The target is a NifU family protein from Bacteria candidate phyla, possibly a single domain of it: MATQAALDHALDELRPGFQADGFEIHVASIEAGDVVVVRIQHRPDACEECLIPDDMLTAMLETVMRRVAPEVAAVALEHETIDG

The starting antibody Fv, with heavy (HC) and light (LC) chains each numbered sequentially: VH: DVQLQESGPSLVKPSQTLSLTCSVTGDSAPKVPRSWIRKFPGNRLEYMGYVHHEAFEAYNPSLKSRISITRDTSKNQYYLDLNSVTTEDTATYYCANVSLRYWGQGTLVTVSA VL: DIVLTQSPATLSVTPGNSVSLSCRASQSVGNRLHWYQQKSHESPRLLIKAASTLQSGIPSRFSGSGSGTDFTLSINSVETEDFGMYFCQQVHDAVLTFGGGTKLEIK

Predicted complex (target, then binder):
């Protein structure tokens, strides 16, 4: 399995688009079974309707991460609201 | 609310490229449509693909060699190009946001000699 | 590719009666199955997300169930405004597909 830092780096091309919509994304952990946990942080003024639905977002992130680490079995999303 | 409007030719000849524009208006945050869908005669829907801020794109495998979705952020416009069309590409074409909650009115494109 | 097969193709019903529409996936999609309604001359509308989650503004007579490969949309006590096309939709490997649709029509 690639390192957490390497998987997080794989998100670099996507990150500006999420930030423009008011979301921060990062790899939070790598769990048993090659499950990568990605945290989606919602800013107070985030465009909630701009966020890709979870099933499409999961599929997008799995595609991007498997380019770096083909062994990634799944992506799990954790949503949190952050204070402005 | 967001308003989406498809525009482009209503008739295209076989082997040509079908080119459509989706214009976004209104005051809503989901102003950035990122998907194209088409409805065939007989009411079958086909998801064509989407793009996320030019950083990620996903296309229906049946169209992958022929389709391109691009945008011009300065004009709030999204573009569909479908190459090498045949009469089987006759359909009503819709643009929509990625959650498929907001859809345009649709534009009928007929492919005929 | 995942194929979504909807049945029946056409369902005739008298208003007030209840119906169930089937969507079957060629391989498991977990609960990542969504339902849309499209009335004549309108754009499609999302009814049910993630197999069973009723969307805001959708009447409670609509419900969804199932997981894996077999999914059902139920309409309890059909009303005249419910006639139209119903589509299931899924996402697999960032590819989104629709079923062939069920036409709900007045008997």
């Amino acid at each position: 399995m690639a390192t957490q830092a390497a998987l997080d780096h794989a998100l670099d091309e996507l990150r500006p688009g999420f930030q423009a919509d008011g979301f921060e994304i990062h790899v939070a952990s790598i769990e048993a079974g090659d499950v990568v946990v990605v945290r989606i942080q919602h800013r107070p003024d985030a465009c909630e309707e701009c966020l890709i639905p979870d099933d499409m977002l999961t599929a997008m992130l799995e595609t991007v991460m498997r380019r770096v680490a083909p062994e990634v079995a799944a992506v799990a999303l954790e949503h949190e609201t952050i204070d402005g | 609310d967001v308003q989406l409007q498809e525009s482009g030719p209503s008739l295209v000849k076989p082997s040509q490229t079908l080119s459509l524009t989706c214009s976004v208006t209104g005051d809503s945050a989901p102003k950035v449509p990122r998907s194209w869908i088409r409805k065939f005669p007989g009411n079958r829907l086909e998801y064509m693909g989407y793009v996320h801020h030019e950083a990620f794109e996903a296309y229906n495998p049946s169209l992958k060699s022929r389709i391109s979705i691009t945008r011009d952020t300065s004009k709030n416009q999204y573009y569909l190009d479908l190459n090498s069309v045949t009469t089987e590409d006759t359909a009503t074409y819709y643009c929509a946001n990625v959650s498929l909650r907001y859809w345009g009115q649709g534009t009928l494109v007929t492919v005929s000699a | 590719d995942i194929v979504l097969t909807q049945s029946p193709a056409t369902l005739s019903v008298t208003p007030g009666n209840s119906v169930s529409l089937s969507c079957r996936a060629s391989q498991s999609v977990g609960n990542r199955l969504h339902w849309y309604q499209q009335k004549s001359h309108e754009s499609p509308r999302l009814l049910i997300k993630a197999a069973s989650t009723l969307q805001s503004g959708i009447p409670s007579r609509f419900s969804g169930s199932g997981s894996g490969t077999d999914f059902t949309l139920s309409i309890n006590s059909v009303e005249t405004e419910d006639f139209g096309m119903y589509f299931c939709q899924q996402v697999h490997d960032a590819v989104l597909t629709f079923g062939g649709g069920t036409k709900l029509e007045i008997k």

All structures and binding effects described here are computed, and none has been measured in a laboratory.

## Step 1: HC 30 and LC 91

HC proline 30 is changed to arginine and LC valine 91 to threonine. Pro30 has no steady contact with the target, while Val91 packs against target Asp55 and Met56. The pair is predicted to impair binding.

Thr91 hydrogen-bonds to Asp55 but leaves Met56, and Arg30 only grazes target Cys47 and Cys50. HC His52 and LC Ala94 also lose packing, which may outweigh the new bond.

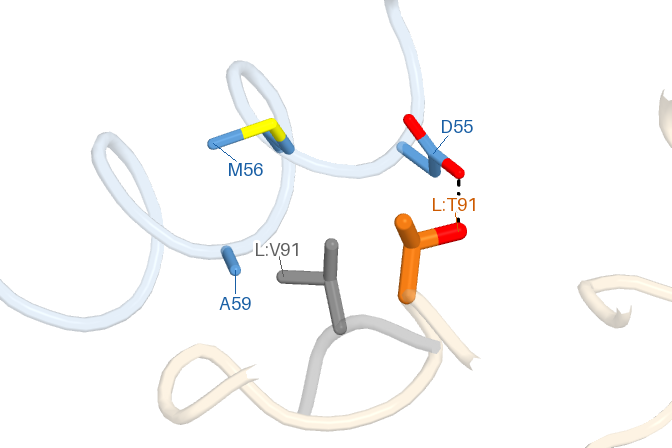
LC valine 91 to threonine near target Asp55, Met56 and Ala59, with the old side chain gray, the new one orange and target residues blue. In every panel, a dashed line is a polar contact in that particular model; the text counts only contacts that most of the models share.

## Step 2: HC 102, LC 32 and LC 91

The mutations are HC tyrosine 102 to lysine, LC arginine 32 to serine and LC valine 91 to leucine. Tyr102 rests on target Glu49, Arg32 on Asp55, and Val91 on Asp55 and Met56. Predicted affinity is far lower.

No reliable binding pose emerges. Removing a positive charge beside Asp55 while enlarging a neighboring side chain may contribute.

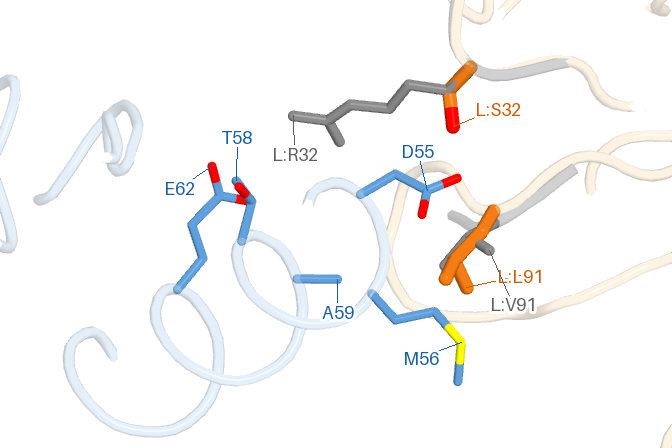
LC valine 91 to leucine and arginine 32 to serine, overlaid on the earlier pose near target Asp55, Met56 and Ala59.

## Step 3: LC 92 and LC 94

LC histidine 92, which has no steady contact, goes to arginine, and LC alanine 94, which packs on target Ala59, to valine. The combination is computed to be unfavorable.

Val94 keeps the Ala59 contact and Arg92 merely brushes the same residue. These small differences do not explain the loss.

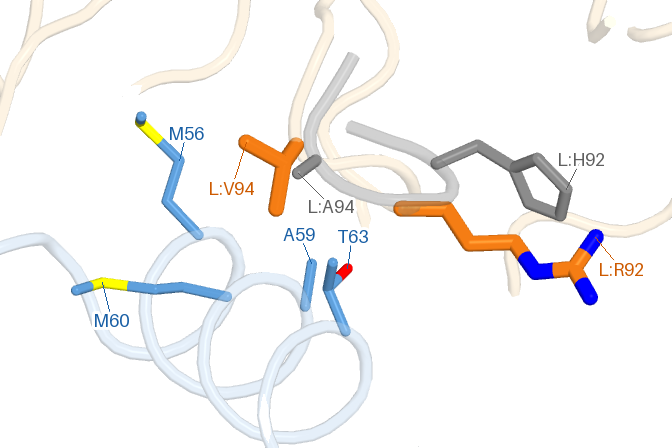
LC alanine 94 to valine and histidine 92 to arginine near target Ala59, Met60 and Thr63.

## Step 4: HC 52 and LC 91

This step changes HC histidine 52 to tyrosine and LC valine 91 to threonine. His52 lies against target Phe18, Ile52 and Met60, and Val91 against Asp55 and Met56. Predicted affinity is higher, and this becomes the best design so far.

Tyr52 keeps the hydrophobic packing and adds hydrogen bonds to the backbone of target Cys50 and Ile52. Thr91 makes only faint contact, and target Asp55 trades LC Arg32 and His34 for a salt bridge with LC Lys49. Since Thr91 also appeared in the unfavorable step 1, the tyrosine is the likelier source of the gain.

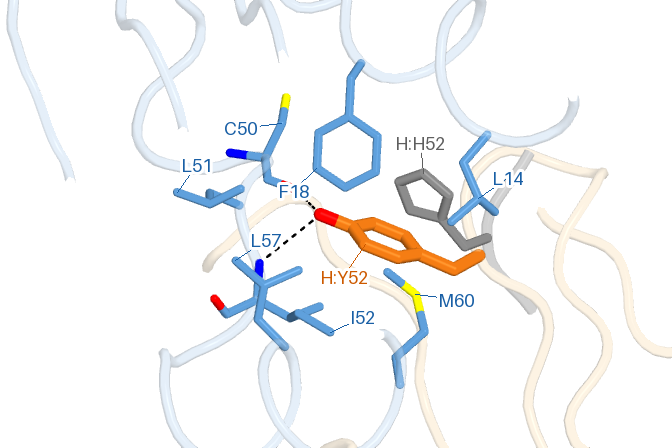
HC histidine 52 to tyrosine among target Phe18, Cys50, Ile52 and Met60.

## Step 5: HC 30, HC 98 and LC 49

HC proline 30 goes to isoleucine, HC valine 98 to alanine and LC lysine 49 to histidine. Pro30 grazes target Glu49, Val98 packs on Ile52 and Met56, and Lys49 pairs with Asp55. The set is predicted to destabilize the complex.

Ala98 no longer reaches Ile52, the salt bridge disappears, and HC Tyr52 loses its backbone bonds. Renewed contacts from LC His34 and Thr91 to Asp55 apparently do not compensate.

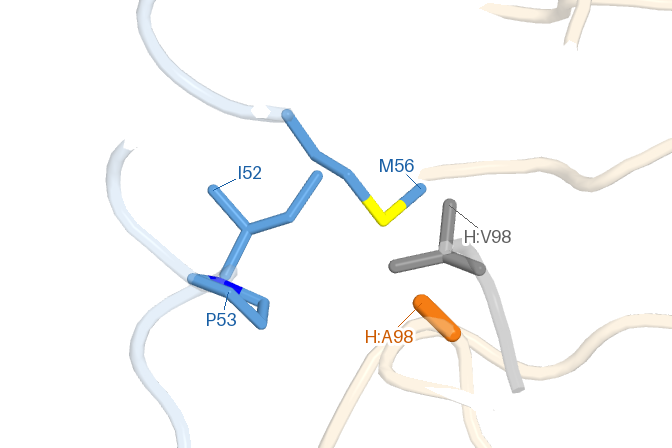
HC valine 98 to alanine beside target Ile52, Pro53 and Met56.

## Step 6: HC 32, HC 99 and LC 96

The changes are HC valine 32 to phenylalanine, HC serine 99 to aspartate and LC leucine 96 to aspartate. Val32 contacts target Cys50 and Ile52, while Ser99 brushes Met56 and Leu96 packs against it. Predicted affinity is essentially unchanged, and the step 4 design stays.

Phe32 spreads along the target loop from Cys50 to Pro53, and Asp99 meets Pro53, but Asp96 loses Met56. Gains and losses may cancel.

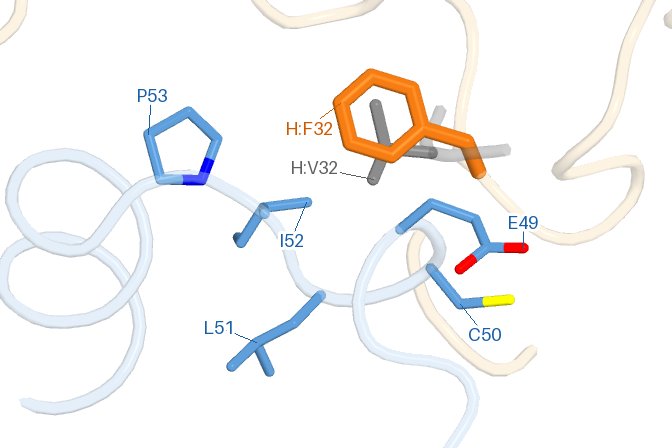
HC valine 32 to phenylalanine along target Glu49 to Pro53.

## Step 7: HC 30 and HC 52

HC proline 30 is mutated to aspartate and HC tyrosine 52 to arginine. Pro30 lightly touches target Glu49, and Tyr52 packs among Phe18, Ile52 and Met60 while bonding to the loop backbone. The pair is computed to be strongly unfavorable.

The variant cannot be placed with confidence. Arginine would bring a charge into a hydrophobic site, and aspartate could repel Glu49, so either may be responsible.

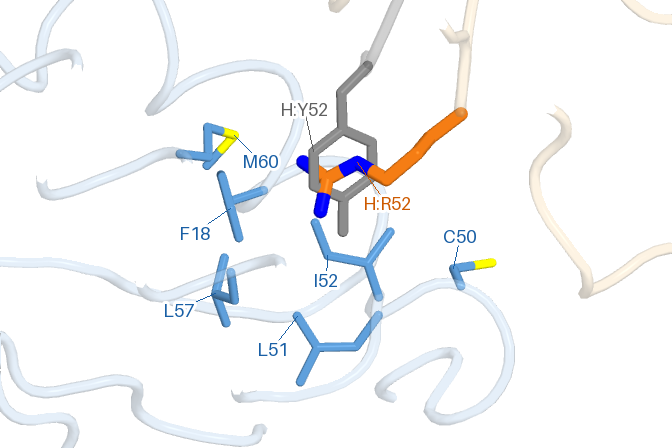
HC tyrosine 52 to arginine, overlaid on the earlier pose near target Phe18, Ile52 and Met60.

## Step 8: HC 50 and LC 96

Both HC tyrosine 50, changed to phenylalanine, and LC leucine 96, changed to valine, pack against target Met56 beforehand. Together the mutations are predicted to impair binding.

Phe50 retains the contact, whereas the shorter Val96 hardly reaches it. Looser packing is plausible, but step 6 gave up this contact at no net cost, so the missing tyrosine hydroxyl could also matter.

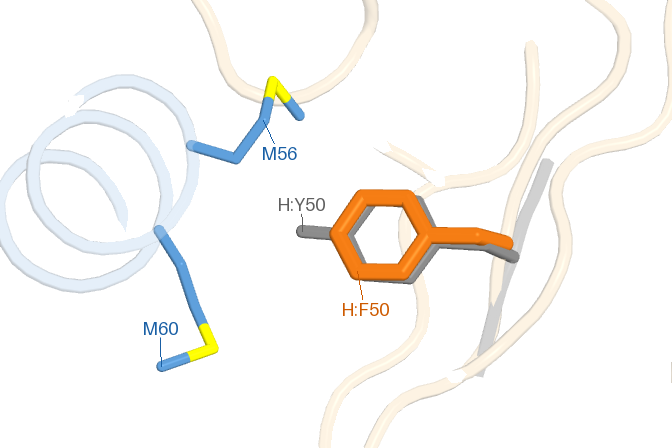
HC tyrosine 50 to phenylalanine next to target Met56 and Met60.

## Step 9: HC 31 and HC 55

HC lysine 31 goes to arginine and HC alanine 55 to valine. Lys31 skims target Glu49 and Cys50, and Ala55 skims Glu13. The mutations are predicted to stabilize the complex and are carried forward.

Arg31 forms a salt bridge with target Asp21, an acid well suited to its broad guanidinium group. The bulkier Val55 packs on helical Glu13 and Leu14. Each turns a marginal contact into a firm one, and both may contribute.

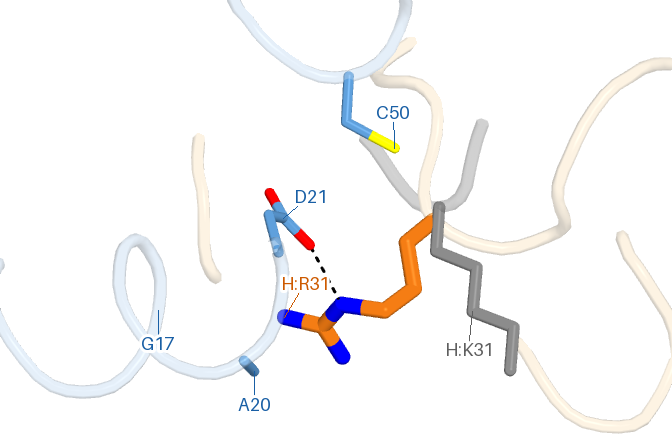
HC lysine 31 to arginine near target Asp21 and Cys50, with the old binder overlaid on the new pose.

## Step 10: HC 32, LC 30 and LC 92

Here the mutations are HC valine 32 to isoleucine, LC glycine 30 to asparagine and LC histidine 92 to arginine. Val32 packs on target Glu49 and Cys50, Gly30 has no steady partner, and His92 grazes Ala59. The computed effect is neutral, so none is kept.

Ile32 holds Glu49 but drops Cys50. Asn30 finds no partner and Arg92 only brushes target Ala59 and Glu62, suggesting that both are peripheral.

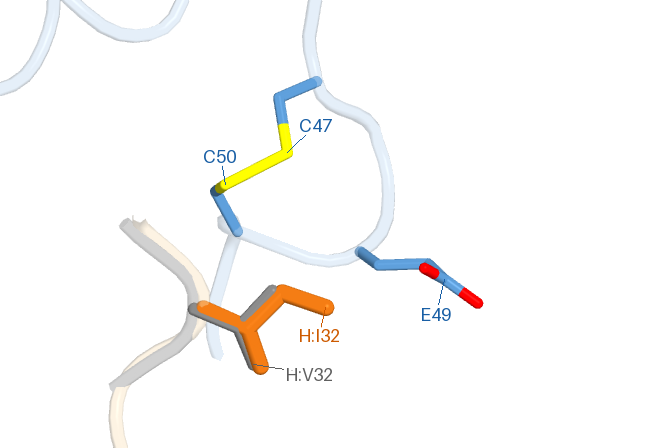
HC valine 32 to isoleucine near target Cys47, Glu49 and Cys50.

## Step 11: HC 52 and LC 93

HC tyrosine 52 to histidine is combined with LC aspartate 93 to leucine. Tyr52 has its hydrophobic contacts and its bonds to the backbone of target Cys50 and Ile52, while Asp93 skims Ala59. Predicted affinity is lower.

His52 still packs on Phe18, Ile52 and Met60, but the bonds are gone. Leu93 touches as little as the aspartate did. Together with step 4, this points to the reach of the tyrosine hydroxyl as the important feature.

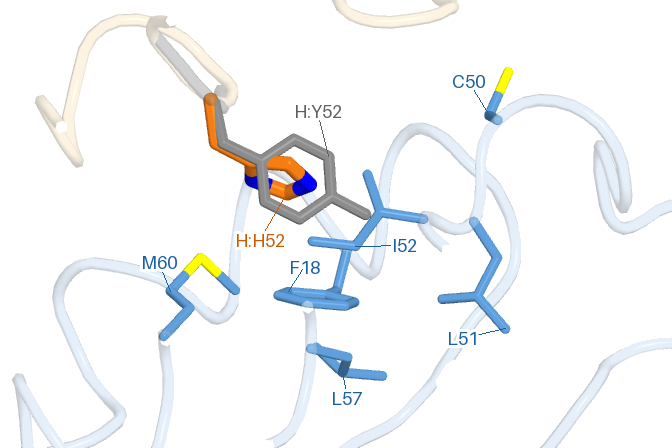
HC tyrosine 52 to histidine among target Phe18, Cys50, Ile52 and Met60.

## Step 12: HC 27, HC 99 and LC 94

HC aspartate 27 goes to threonine, HC serine 99 to glycine and LC alanine 94 to valine. Asp27 grazes target Glu49, Ser99 packs on Pro53, and Ala94 on Ala59. The set is predicted to improve binding and becomes the best design so far.

Thr27 and Val94 keep the same partners, and Gly99 only brushes Pro53 and Met56, so the contacts do not explain the gain. Removing a negative charge near Glu49 may help. Val94, also part of the unfavorable step 3, cannot be credited alone.

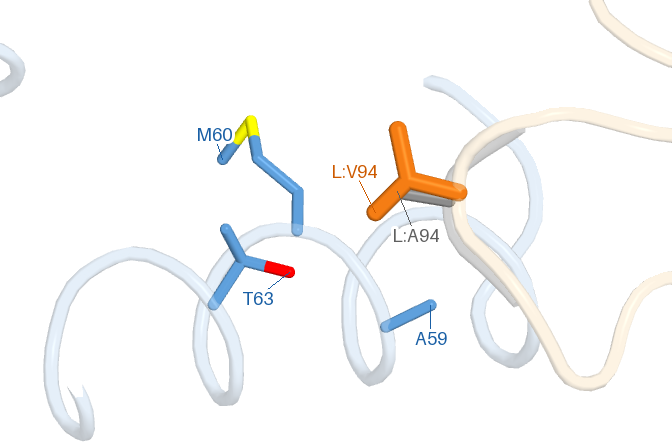
LC alanine 94 to valine near target Ala59, Met60 and Thr63.

## Step 13: HC 28, HC 31 and HC 56

The HC mutations are serine 28 to leucine, arginine 31 to glycine and phenylalanine 56 to methionine. Ser28 skims target Glu49, Arg31 pairs with Asp21, and Phe56 covers Met60 and Val64. The computed result is highly unfavorable.

Gly31 cannot form the salt bridge. HC Met56 contacts target Leu14 and Met60 but leaves Val64, and HC Val55 loses Glu13. Losing a charge pair and an aromatic ring together probably accounts for the size of the drop.

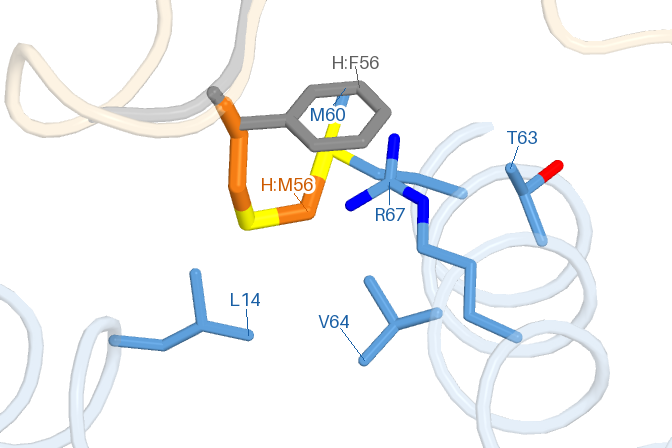
HC phenylalanine 56 to methionine near target Leu14, Met60 and Val64.

## Step 14: HC 30, HC 33 and LC 32

This step changes HC proline 30 to arginine, HC proline 33 to tyrosine and LC arginine 32 to phenylalanine. Pro30 has no steady contact, Pro33 sits on target Cys50, and Arg32 lies against Asp55. The set is predicted to destabilize the complex.

Tyr33 reaches target Ile52 and Met56, but HC Val32 loses its packing and HC Tyr52 its bond to Ile52. Replacing the prolines may reshape their loop. LC Phe32 still touches Asp55, though without a complementary charge.

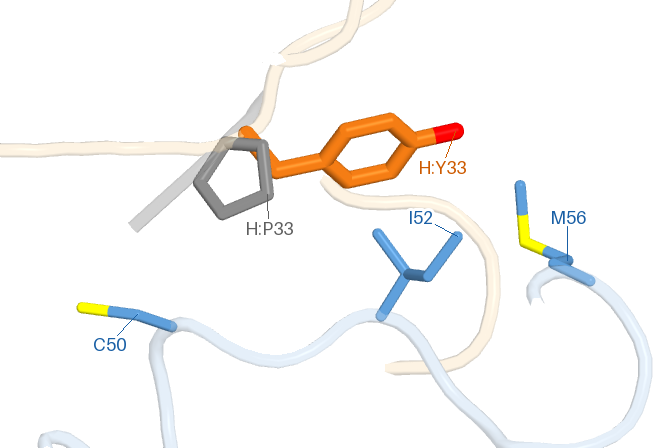
HC proline 33 to tyrosine near target Cys50, Ile52 and Met56.

## Step 15: HC 31, HC 98 and LC 55

HC arginine 31 goes to lysine, HC valine 98 to leucine and LC glutamine 55 to glutamate. Arg31 pairs with target Asp21, Val98 packs on Ile52 and Met56, and Gln55 has no steady partner. Predicted affinity is lower.

Leu98 keeps valine's partners and LC Glu55 finds none. Lys31 loses the salt bridge and HC Tyr52 its bond to target Cys50, which are the likeliest costs.

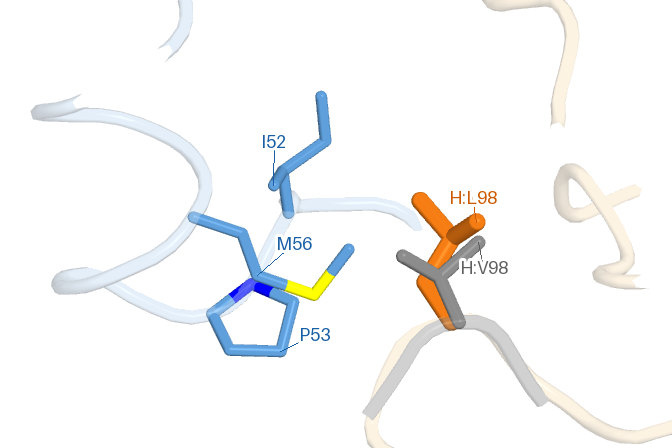
HC valine 98 to leucine beside target Ile52, Pro53 and Met56.

## Step 16: HC 30 and HC 31

HC proline 30, without a steady contact, is changed to arginine, and HC arginine 31, paired with target Asp21, to lysine. The pair is predicted to impair binding.

Arg30 gains nothing, Lys31 settles on target Cys50 instead of Asp21, and HC Tyr52 loses its bond to Ile52. As in step 15, keeping a positive charge seems insufficient to keep the salt bridge.

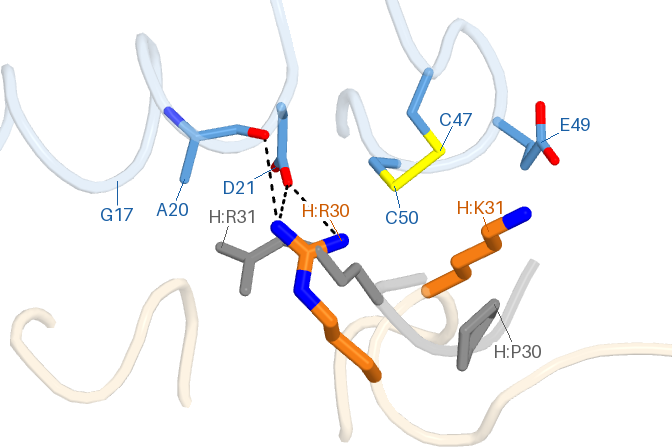
HC arginine 31 to lysine and proline 30 to arginine near target Asp21, Glu49 and Cys50.

## What the target asks of a binder

The best design overall comes from step 12, with a confidently modelled interface and a predicted affinity far above the starting one. It carries HC Thr27, Arg31, Tyr52, Val55 and Gly99, and LC Thr91 and Val94: VH: DVQLQESGPSLVKPSQTLSLTCSVTGTSAPRVPRSWIRKFPGNRLEYMGYVYHEVFEAYNPSLKSRISITRDTSKNQYYLDLNSVTTEDTATYYCANVGLRYWGQGTLVTVSA VL: DIVLTQSPATLSVTPGNSVSLSCRASQSVGNRLHWYQQKSHESPRLLIKAASTLQSGIPSRFSGSGSGTDFTLSINSVETEDFGMYFCQQTHDVVLTFGGGTKLEIK

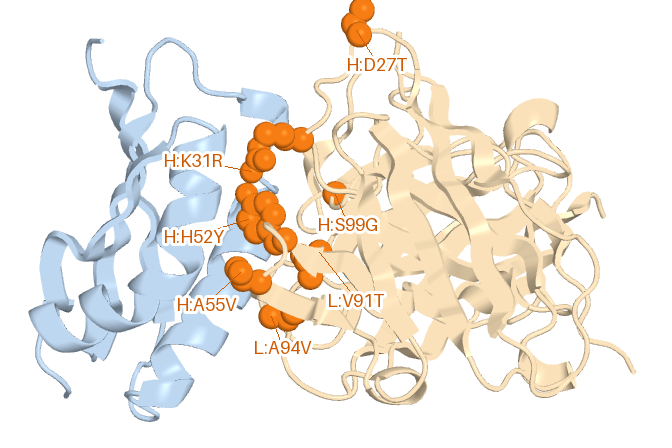
The final complex, with the target pale blue, the binder pale orange and the side chains that differ from the start as orange spheres.

The predictions favor a hydrophobic center with well-placed polar groups. HC 52 is best served by tyrosine, which packs among target Phe18, Ile52 and Met60 and bonds to the loop backbone. Nonpolar surface is also favored at HC Val55 against target Leu14, HC Phe56 against Met60 and Val64, and HC Tyr50, HC Val98 and LC Leu96 around Met56.

The target's acids call for positive charges or hydrogen-bond donors. Asp21 takes arginine at HC 31, supported by HC His53, while Asp55 is met by LC Arg32, His34 and Thr91.

The predictions argue against histidine or arginine at HC 52, lysine or glycine at HC 31, and thinning the packing on target Met56 and Val64. Every variant replacing HC Pro30 is also computed to be unfavorable, although it makes little contact. Because mutations always came in groups, each of these preferences remains an inference.